# A nanobody against a C-type lysozyme inhibitor domain

The starting design is a 125-residue nanobody that lays its long CDR3 along the strands of its target, a C-type lysozyme inhibitor domain-containing protein from Rhodobacterales. All structures and binding effects here are computed, not measured.

Target: MCRLILTLIFLTTPLGATPVDGVYDGFDCTAPVSDQRVMIQGDQLIYYESSCRLTDPQTVEGWEGATLYWANCRGEGQDWRERTLLMTRMGGDLIVIGDGWAERYAPCLNQQQGAD

Starting nanobody: QVQLQESGGGLVQAGGSLRLSCAASGRFVGHFDNGWFRKAPGKEREFVAAIIPSNNSTYYADSVKGRFAFSRDNAKNTVYLQMNSLKPEDTAVYYCVALGLLEDDDGLFTLEIYWGQGTQVTVSS

Predicted structure:
Amino acid sequence: MCRLILTLIFLTTPLGATPVDGVYDGFDCTAPVSDQRVMIQGDQLIYYESSCRLTDPQTVEGWEGATLYWANCRGEGQDWRERTLLMTRMGGDLIVIGDGWAERYAPCLNQQQGAD
Amino acid sequence: QVQLQESGGGLVQAGGSLRLSCAASGRFVGHFDNGWFRKAPGKEREFVAAIIPSNNSTYYADSVKGRFAFSRDNAKNTVYLQMNSLKPEDTAVYYCVALGLLEDDDGLFTLEIYWGQGTQVTVSS
């Protein structure tokens, strides 16, 4: 059909639904067993033994790198729904803020520590 | 229901080598962390080696650095620990561990931790 349009779409496609996609850890990215590992993949915020599907993204005026969602979560036989704010800078920490809690996670992507 | 199966343990003289294998079976999806821990009698379980999925870098405890080499064969869902220049203090049960994704019936993923049963390594002087 339109070969040129597809090429421009690939070169100019916006960031994905969650621009913070990646692997993160609240403790130590070099630990192979961590219950503080978090993954963001597409519309999923994935925790140890629970996960959330993120919907209704809203940017926050004046806060670059912050996106507010409804998180539709499941874990250990329970379902719940909460507002969740994700904030990160490129190559920086992921900050997750929920109802009454906040956590900081270090990125595990493209780290070169211990690579000897 | 993911299962990890270790093999390759045994008795070896100091200065010798062994290669441990850990094969995963069952439903795994996506990339996952793999590592090795060991437990000697009277000691707490300690970290030995791991691979970081994002860049395939490997990490080692100071006590084994330069002697052990971790590798992964994704096509076989298997990880290996090459252990060289073995010392009596390396005597332990070695456990394979994986942090991986488990998909439920609704397409949601969760992170889960799986441990193998362990394989005994004994280094005699």
């Amino acid at each position: 059909m339109c070969r040129l349009i597809l090429t421009l779409i690939f070169l100019t496609t916006p960031l994905g639904a969650t621009p913070v996609d990646g692997v993160y850890d609240g403790f130590d990215c070099t630990a192979p067993v961590s219950d503080q590992r978090v993954m963001i993949q597409g519309d999923q915020l994935i925790y140890y033994e629970s996960s959330c599907r993120l919907t209704d993204p809203q940017t926050v005026e004046g806060w670059e790198g912050a996106t507010l969602y409804w998180a539709n979560c499941r874990g250990e036989g329970q379902d719940w729904r909460e507002r969740t704010l994700l904030m990160t800078r490129m190559g920086g920490d992921l900050i997750v803020i929920g109802d009454g809690w906040a956590e900081r996670y270090a990125p595990c992507l493209n780290q070169q520590q211990g690579a000897d | 229901q993911v299962q990890l199966q270790e093999s390759g343990g045994g008795l070896v003289q100091a200065g010798g080598s062994l290669r441990l294998s850990c094969a995963a079976s069952g439903r795994f999806v996506g990339h996952f962390d793999n590592g090795w821990f060991r437990k000697a009698p009277g000691k707490e379980r300690e970290f030995v080696a791991a691979i970081i999925p994002s860049n395939n870098s490997t990490y080692y405890a100071d006590s084994v650095k330069g002697r052990f080499a971790f590798s992964r064969d994704n096509a076989k869902n298997t990880v290996y620990l090459q252990m060289n220049s073995l010392k009596p203090e390396d005597t332990a049960v070695y456990y394979c561990v994986a942090l991986g994704l488990l998909e439920d019936d609704d397409g949601l993923f969760t992170l889960e931790i799986y441990w193998g049963q362990g394989t005994q390594v004994t280094v005699s002087s």

Numbering runs sequentially along each chain, with no antibody scheme. In CDR3, L111 nestles among target R37, V38, I46 and Y47 and pairs its backbone with target Y47 and E49, while D104 and D106 form salt bridges to target R74. Nearby, the target loop bearing P32 and V33 rests against the nanobody's framework and CDRs, and CDR1's D33 pairs with target R37. Each step modifies the incumbent, the best design up to that point, and is judged against it.

## Step 1: D106G, G107R and L111V

In CDR3, D106 pairs with target R74, G107 hydrogen-bonds through its backbone to target Q44, and L111 lies against the strands. When you put D106G, G107R and L111V into the binder, predicted affinity falls sharply.

No reliable pose emerges, and the starting design stays. A lost salt bridge, a positive charge near target arginines and a shortened hydrophobic side chain could each contribute.

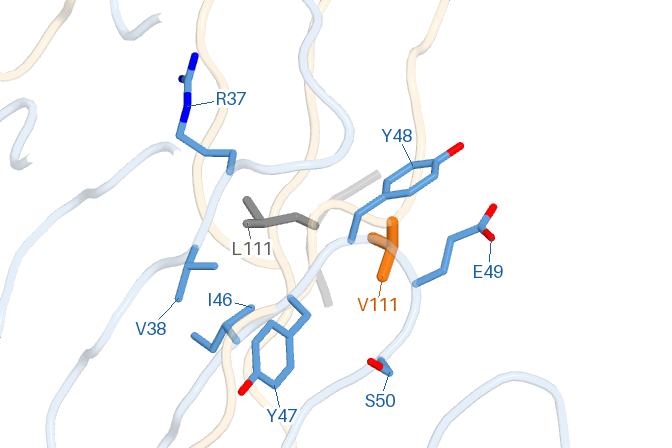
L111V, overlaid on the earlier pose near target R37, I46 and Y47, with the old side chain gray, the new one orange and target residues blue. Throughout, dashed lines are the polar contacts of just the one model drawn; a bond that most other predictions lack is treated as absent in the text.

## Step 2: N34H, L99F and I113T

CDR1's N34 only grazes target P32; in CDR3, L99 leans on target R37 and I113 on target V33 and Y48. With N34H, L99F and I113T, the model gives severely impaired binding.

The variant has no trustworthy placement and is dropped. Two larger rings may crowd the target loop while threonine offers it less nonpolar surface, but these effects cannot be separated.

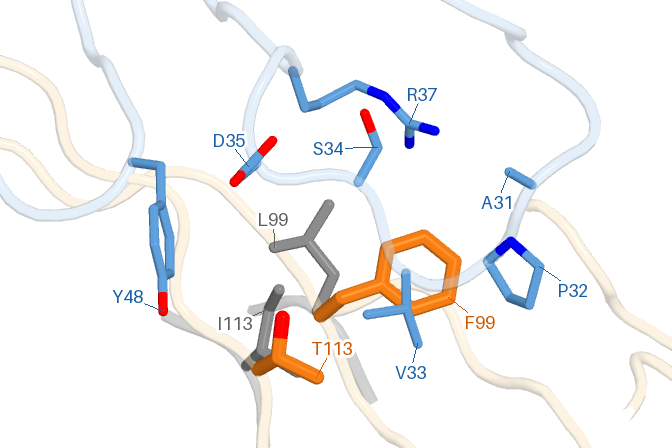
L99F and I113T, overlaid on the earlier pose beside target V33, R37 and Y48.

## Step 3: N55T

N55, in CDR2, brushes target N110, Q111 and Q112. After N55T, predicted binding improves, and this becomes the incumbent.

Threonine rests against target C29, where its methyl group plausibly suits the nonpolar cysteine better than an amide does. The neighborhood shifts too: binder D33 gains contact and a backbone hydrogen bond with target V33, and binder I52 meets target P32, which leaves binder F37 and A50.

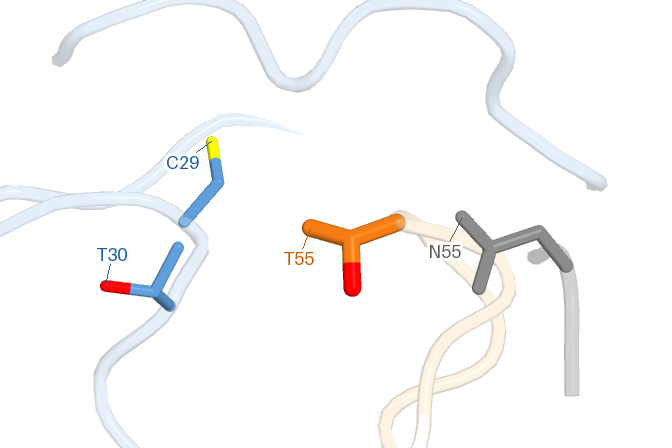
N55T beside target C29 and T30, with the old binder overlaid on the new pose.

## Step 4: L99R, L108I and L111S

All three leucines are in CDR3: L99 touches target V33 and R37, L108 covers target Q44, S51, R53 and R74, and L111 keeps its place on the strands. The L99R, L108I, L111S form is predicted to grip the target far less tightly.

It finds no dependable pose and is set aside. Arginine would bring like charge toward target R37, and serine would leave much of L111's space empty; either could be costly.

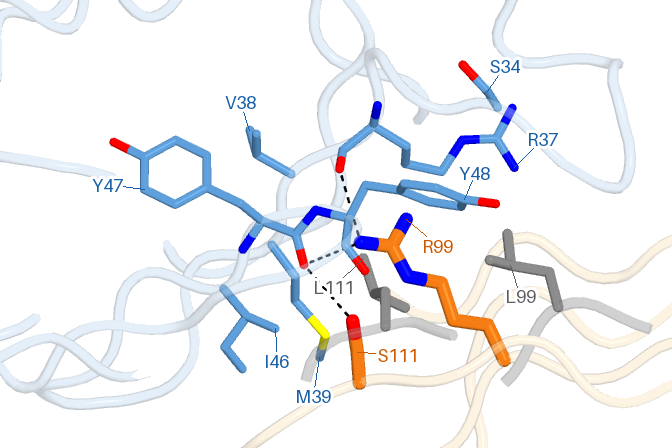
L111S and L99R near target R37, M39, I46 and Y47.

## Step 5: T55V, T58I and F109K

In CDR2, T55 touches target C29 and T58 has no lasting contact. CDR3's F109 lies on target I46, with backbone hydrogen bonds to target Q44 and S51. Together, T55V, T58I and F109K are computed to be favorable for binding, and all three carry forward.

V55 stays on target C29, and I58 remains unengaged. K109 preserves the old contacts and adds a hydrogen bond to target Q41, while binder L111 picks up target M39. Lysine's hydrocarbon stem and polar tip seem suited to this mixed surface, although no substitution can take sole credit.

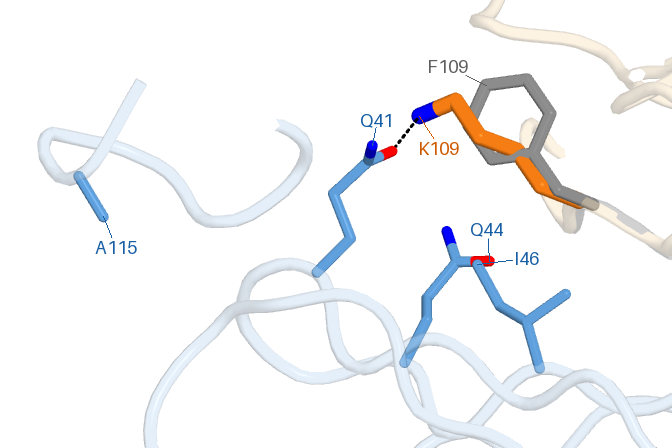
F109K with target Q41, Q44 and I46.

## Step 6: L108Y

CDR3's L108 now touches target Q44, S51 and R74. Judged against the incumbent, the predicted effect of L108Y is about neutral, so leucine stays.

Tyrosine lies against target R53 and R74, and binder G107 gains a backbone hydrogen bond to target R53. Aromatic rings sit well against arginine, but the side-chain contacts with target Q44 and S51 disappear, which looks like an even trade.

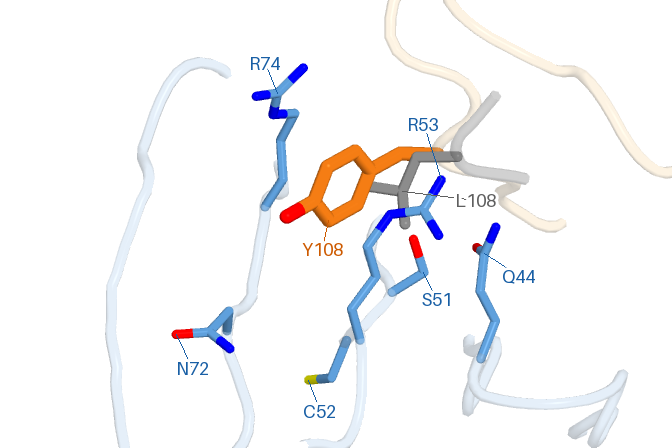
L108Y among target Q44, S51, R53 and R74.

## Step 7: P53H, S54L and L111D

In CDR2, P53 skims target N110, while S54 touches target V23 and C108 and pairs backbones with target L109. CDR3's L111 fills its site beside target M39 and I46. Introduce P53H, S54L and L111D, and expected affinity drops steeply.

With no credible pose, the incumbent stands. Burying aspartate among nonpolar groups is a likely liability, though the CDR2 substitutions may add their own.

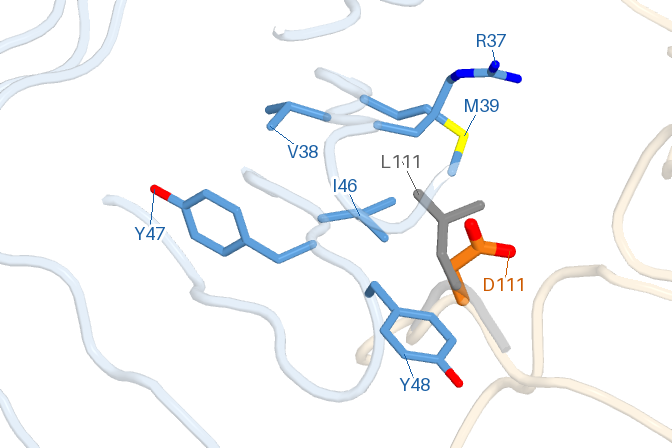
L111D near target V38, M39, I46 and Y47.

## Step 8: G107A

G107 in CDR3 holds target Q44 through a backbone hydrogen bond. Modelled binding with G107A is essentially unaltered, and glycine is retained.

Alanine keeps that bond and adds no contact. There seems to be room for a methyl group, but little for it to do.

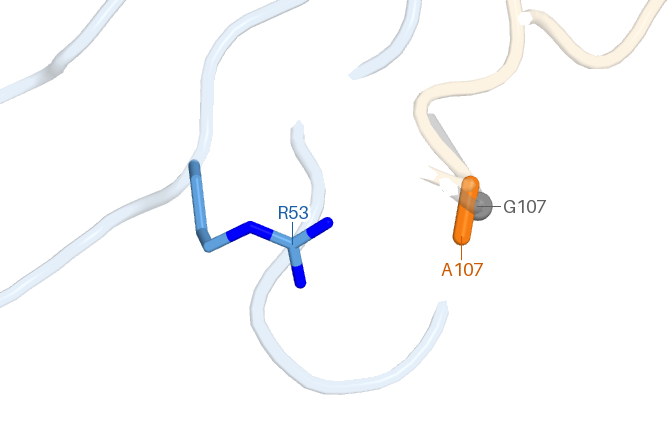
G107A beside target R53.

## Step 9: V55T, N56G and L108Y

In CDR2, V55 rests on target C29 and N56 hardly reaches target N110; CDR3's L108 spans target Q44, S51 and R74. After V55T, N56G and L108Y, predicted binding deteriorates, and the variant is dropped.

T55 leaves target C29 and makes a backbone hydrogen bond to target N110, G56 stays marginal, and Y108 again meets the two arginines. Binder D33 also loses packing against target V33. Because L108Y alone was neutral, suspicion falls on the CDR2 pair, without distinguishing between them.

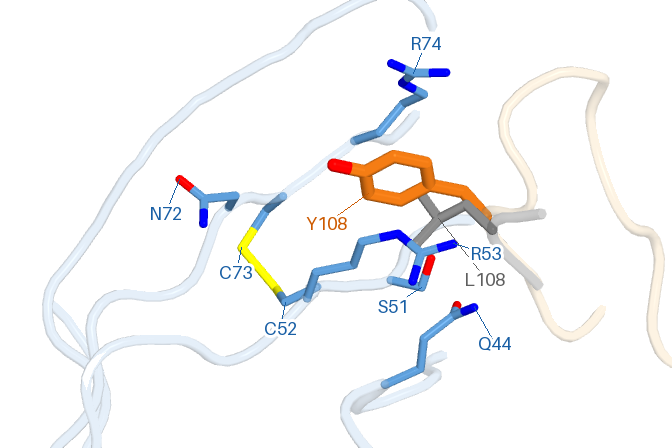
L108Y near target Q44, R53 and R74.

## Step 10: F32L

F32 in CDR1 makes no persistent contact with the target. The F32L form is predicted to hold the target more tightly and becomes the incumbent.

Leucine reaches target M39, which CDR3 also touches, while binder T110 loses contact with target E49. The smaller, branched side chain probably settles against methionine more readily than the rigid ring could, extending the hydrophobic patch.

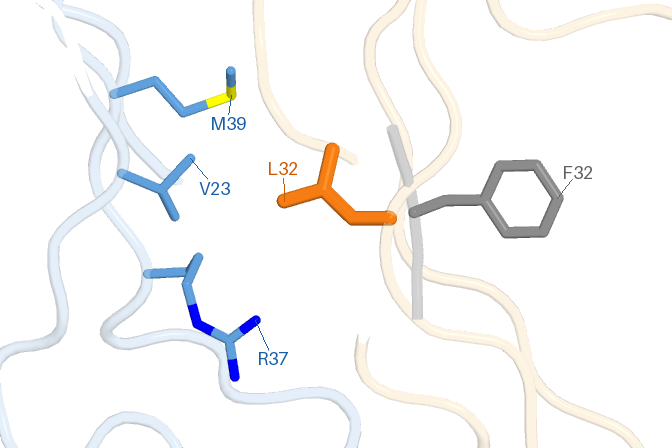
F32L beside target V23, R37 and M39.

## Step 11: V97K, D104E and I113K

Within CDR3, V97 touches target V33, D104 pairs with target R74, and I113 contacts target V33, D35 and Y48. The computed effect of V97K, D104E and I113K is strongly unfavorable, so the incumbent remains.

Both lysines still touch target V33, and K113 even forms a salt bridge to target D35. However, E104 loses target R74, and binder K109 and L111 lose target I46 and M39 respectively. The new ion pair apparently cannot offset those losses and the placing of two charges beside a valine.

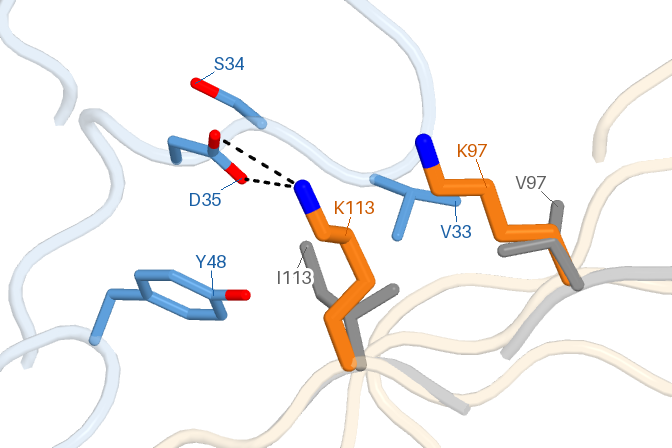
I113K and V97K around target V33, D35 and Y48.

## Step 12: L111Q

CDR3's L111 contacts target R37, V38, M39, I46 and Y47. Against the incumbent, L111Q brings a large reduction in predicted binding and is discarded.

Glutamine preserves the backbone pairing and adds hydrogen bonds to the backbone of target R37 and I46. Yet it no longer packs against target V38 or I46, and binder L99 loses target V33 and R37. This lone substitution suggests that the site needs leucine's nonpolar bulk more than extra hydrogen bonds, consistent with the variants carrying valine, serine or aspartate here.

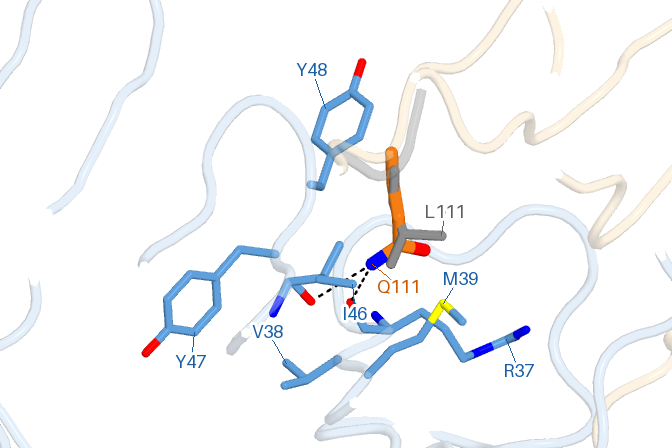
L111Q among target R37, V38, M39, I46 and Y47.

## Step 13: S54L

S54 in CDR2 sits against target V23. Put S54L into the binder and predicted affinity falls, so serine stays.

Leucine touches both target V23 and C108, but binder L32 loses target M39 and binder V55 loses target C29. The extra bulk probably nudges these neighbors off their partners.

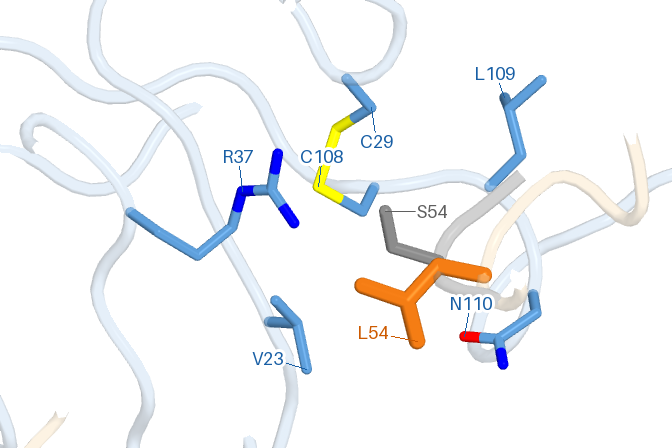
S54L near target V23, C29 and C108.

## Step 14: S54M, V55T and L108Y

CDR2's S54 and V55 touch target V23 and C29 respectively, and CDR3's L108 covers target Q44, S51 and R74. With S54M, V55T and L108Y, modelled binding is greatly impaired, and none is kept.

M54 retains target V23, but T55 slips off target C29 and binder I52 loses target P32. Y108 takes its familiar place by the arginines. CDR2 is the likelier source of trouble, since a larger residue at 54 again accompanies loss of the cysteine contact.

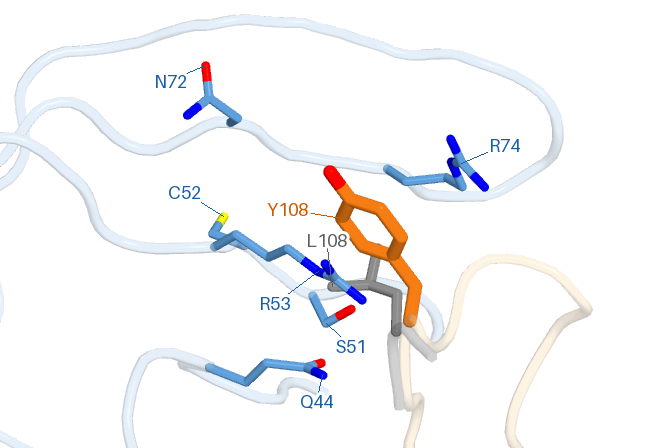
L108Y beside target S51, R53 and R74.

## Step 15: L108Y

CDR3's L108 still contacts target Q44, S51 and R74, now in a binder carrying L32. After L108Y alone, predicted binding remains comparable, and the incumbent is unchanged.

Tyrosine again trades target Q44 and S51 for R53 while keeping R74. That strengthens the inference that the CDR2 substitutions drove the loss in step 14.

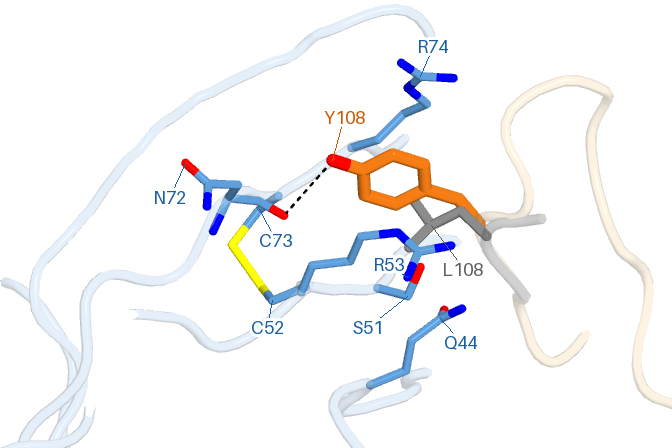
L108Y with target Q44, S51, R53 and R74.

## Step 16: Y59S

Y59 in CDR2 leans on target T30. The Y59S form is expected to grip about as tightly, and it is not adopted.

Serine makes no lasting contact, while binder S54 gains hydrogen bonds to target R37 and the backbone of target L109. Either the ring contributes little or those bonds compensate.

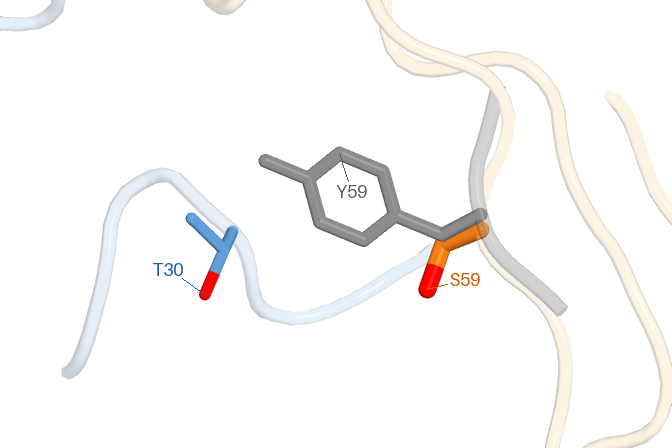
Y59S beside target T30.

## Step 17: Y59F

The same CDR2 tyrosine, against target T30, now loses only its hydroxyl. Y59F is computed to be roughly neutral, so tyrosine stays.

Phenylalanine keeps the contact, suggesting that the hydroxyl is dispensable.

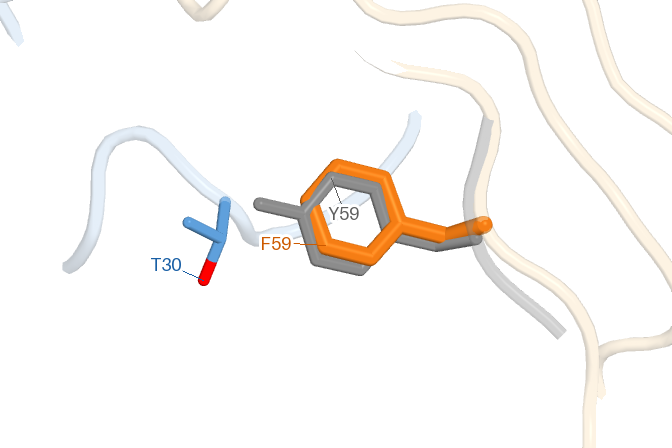
Y59F next to target T30.

## The resulting design

The best design is the one from step 10, carrying F32L, N55V (by way of threonine), T58I and F109K. It is predicted to bind far better than the start, with a confidently modelled interface.

Final nanobody: QVQLQESGGGLVQAGGSLRLSCAASGRFVGHLDNGWFRKAPGKEREFVAAIIPSVNSIYYADSVKGRFAFSRDNAKNTVYLQMNSLKPEDTAVYYCVALGLLEDDDGLKTLEIYWGQGTQVTVSS

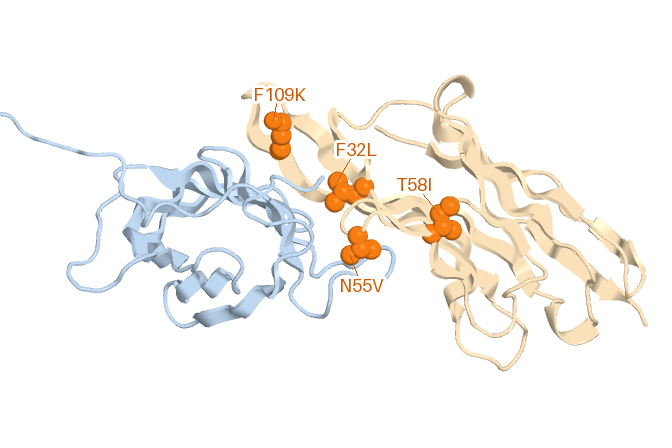
The whole final complex, with the target pale blue, the binder pale orange and side chains that differ from the start as orange spheres.

## What this target wants

The predictions favor a CDR3 that pairs its backbone with the target's strands and seats leucine at 111 among target V38, M39, I46 and Y47. Around it, they favor leucine at binder 32 against target M39, a small serine at 54, and threonine or valine at 55, provided it reaches target C29. Lysine at binder 109 fits between target I46 and Q41, although its benefit was never isolated.

The best model also retains nonpolar V97, L99 and I113 around target V33, with D33 facing target R37 and D104 and D106 facing target R74. The case for these is weaker, since they were changed only in combination or, for D33, never. Binder positions 59, 107 and 108 tolerate the substitutions tried there singly, without clear predicted gain.

The predictions argue against polar or shorter residues at binder 111, bulk at 54 and, more tentatively, charges at 97 and 113. An added hydrogen bond or salt bridge does not appear to repay the loss of well-fitted hydrophobic contacts.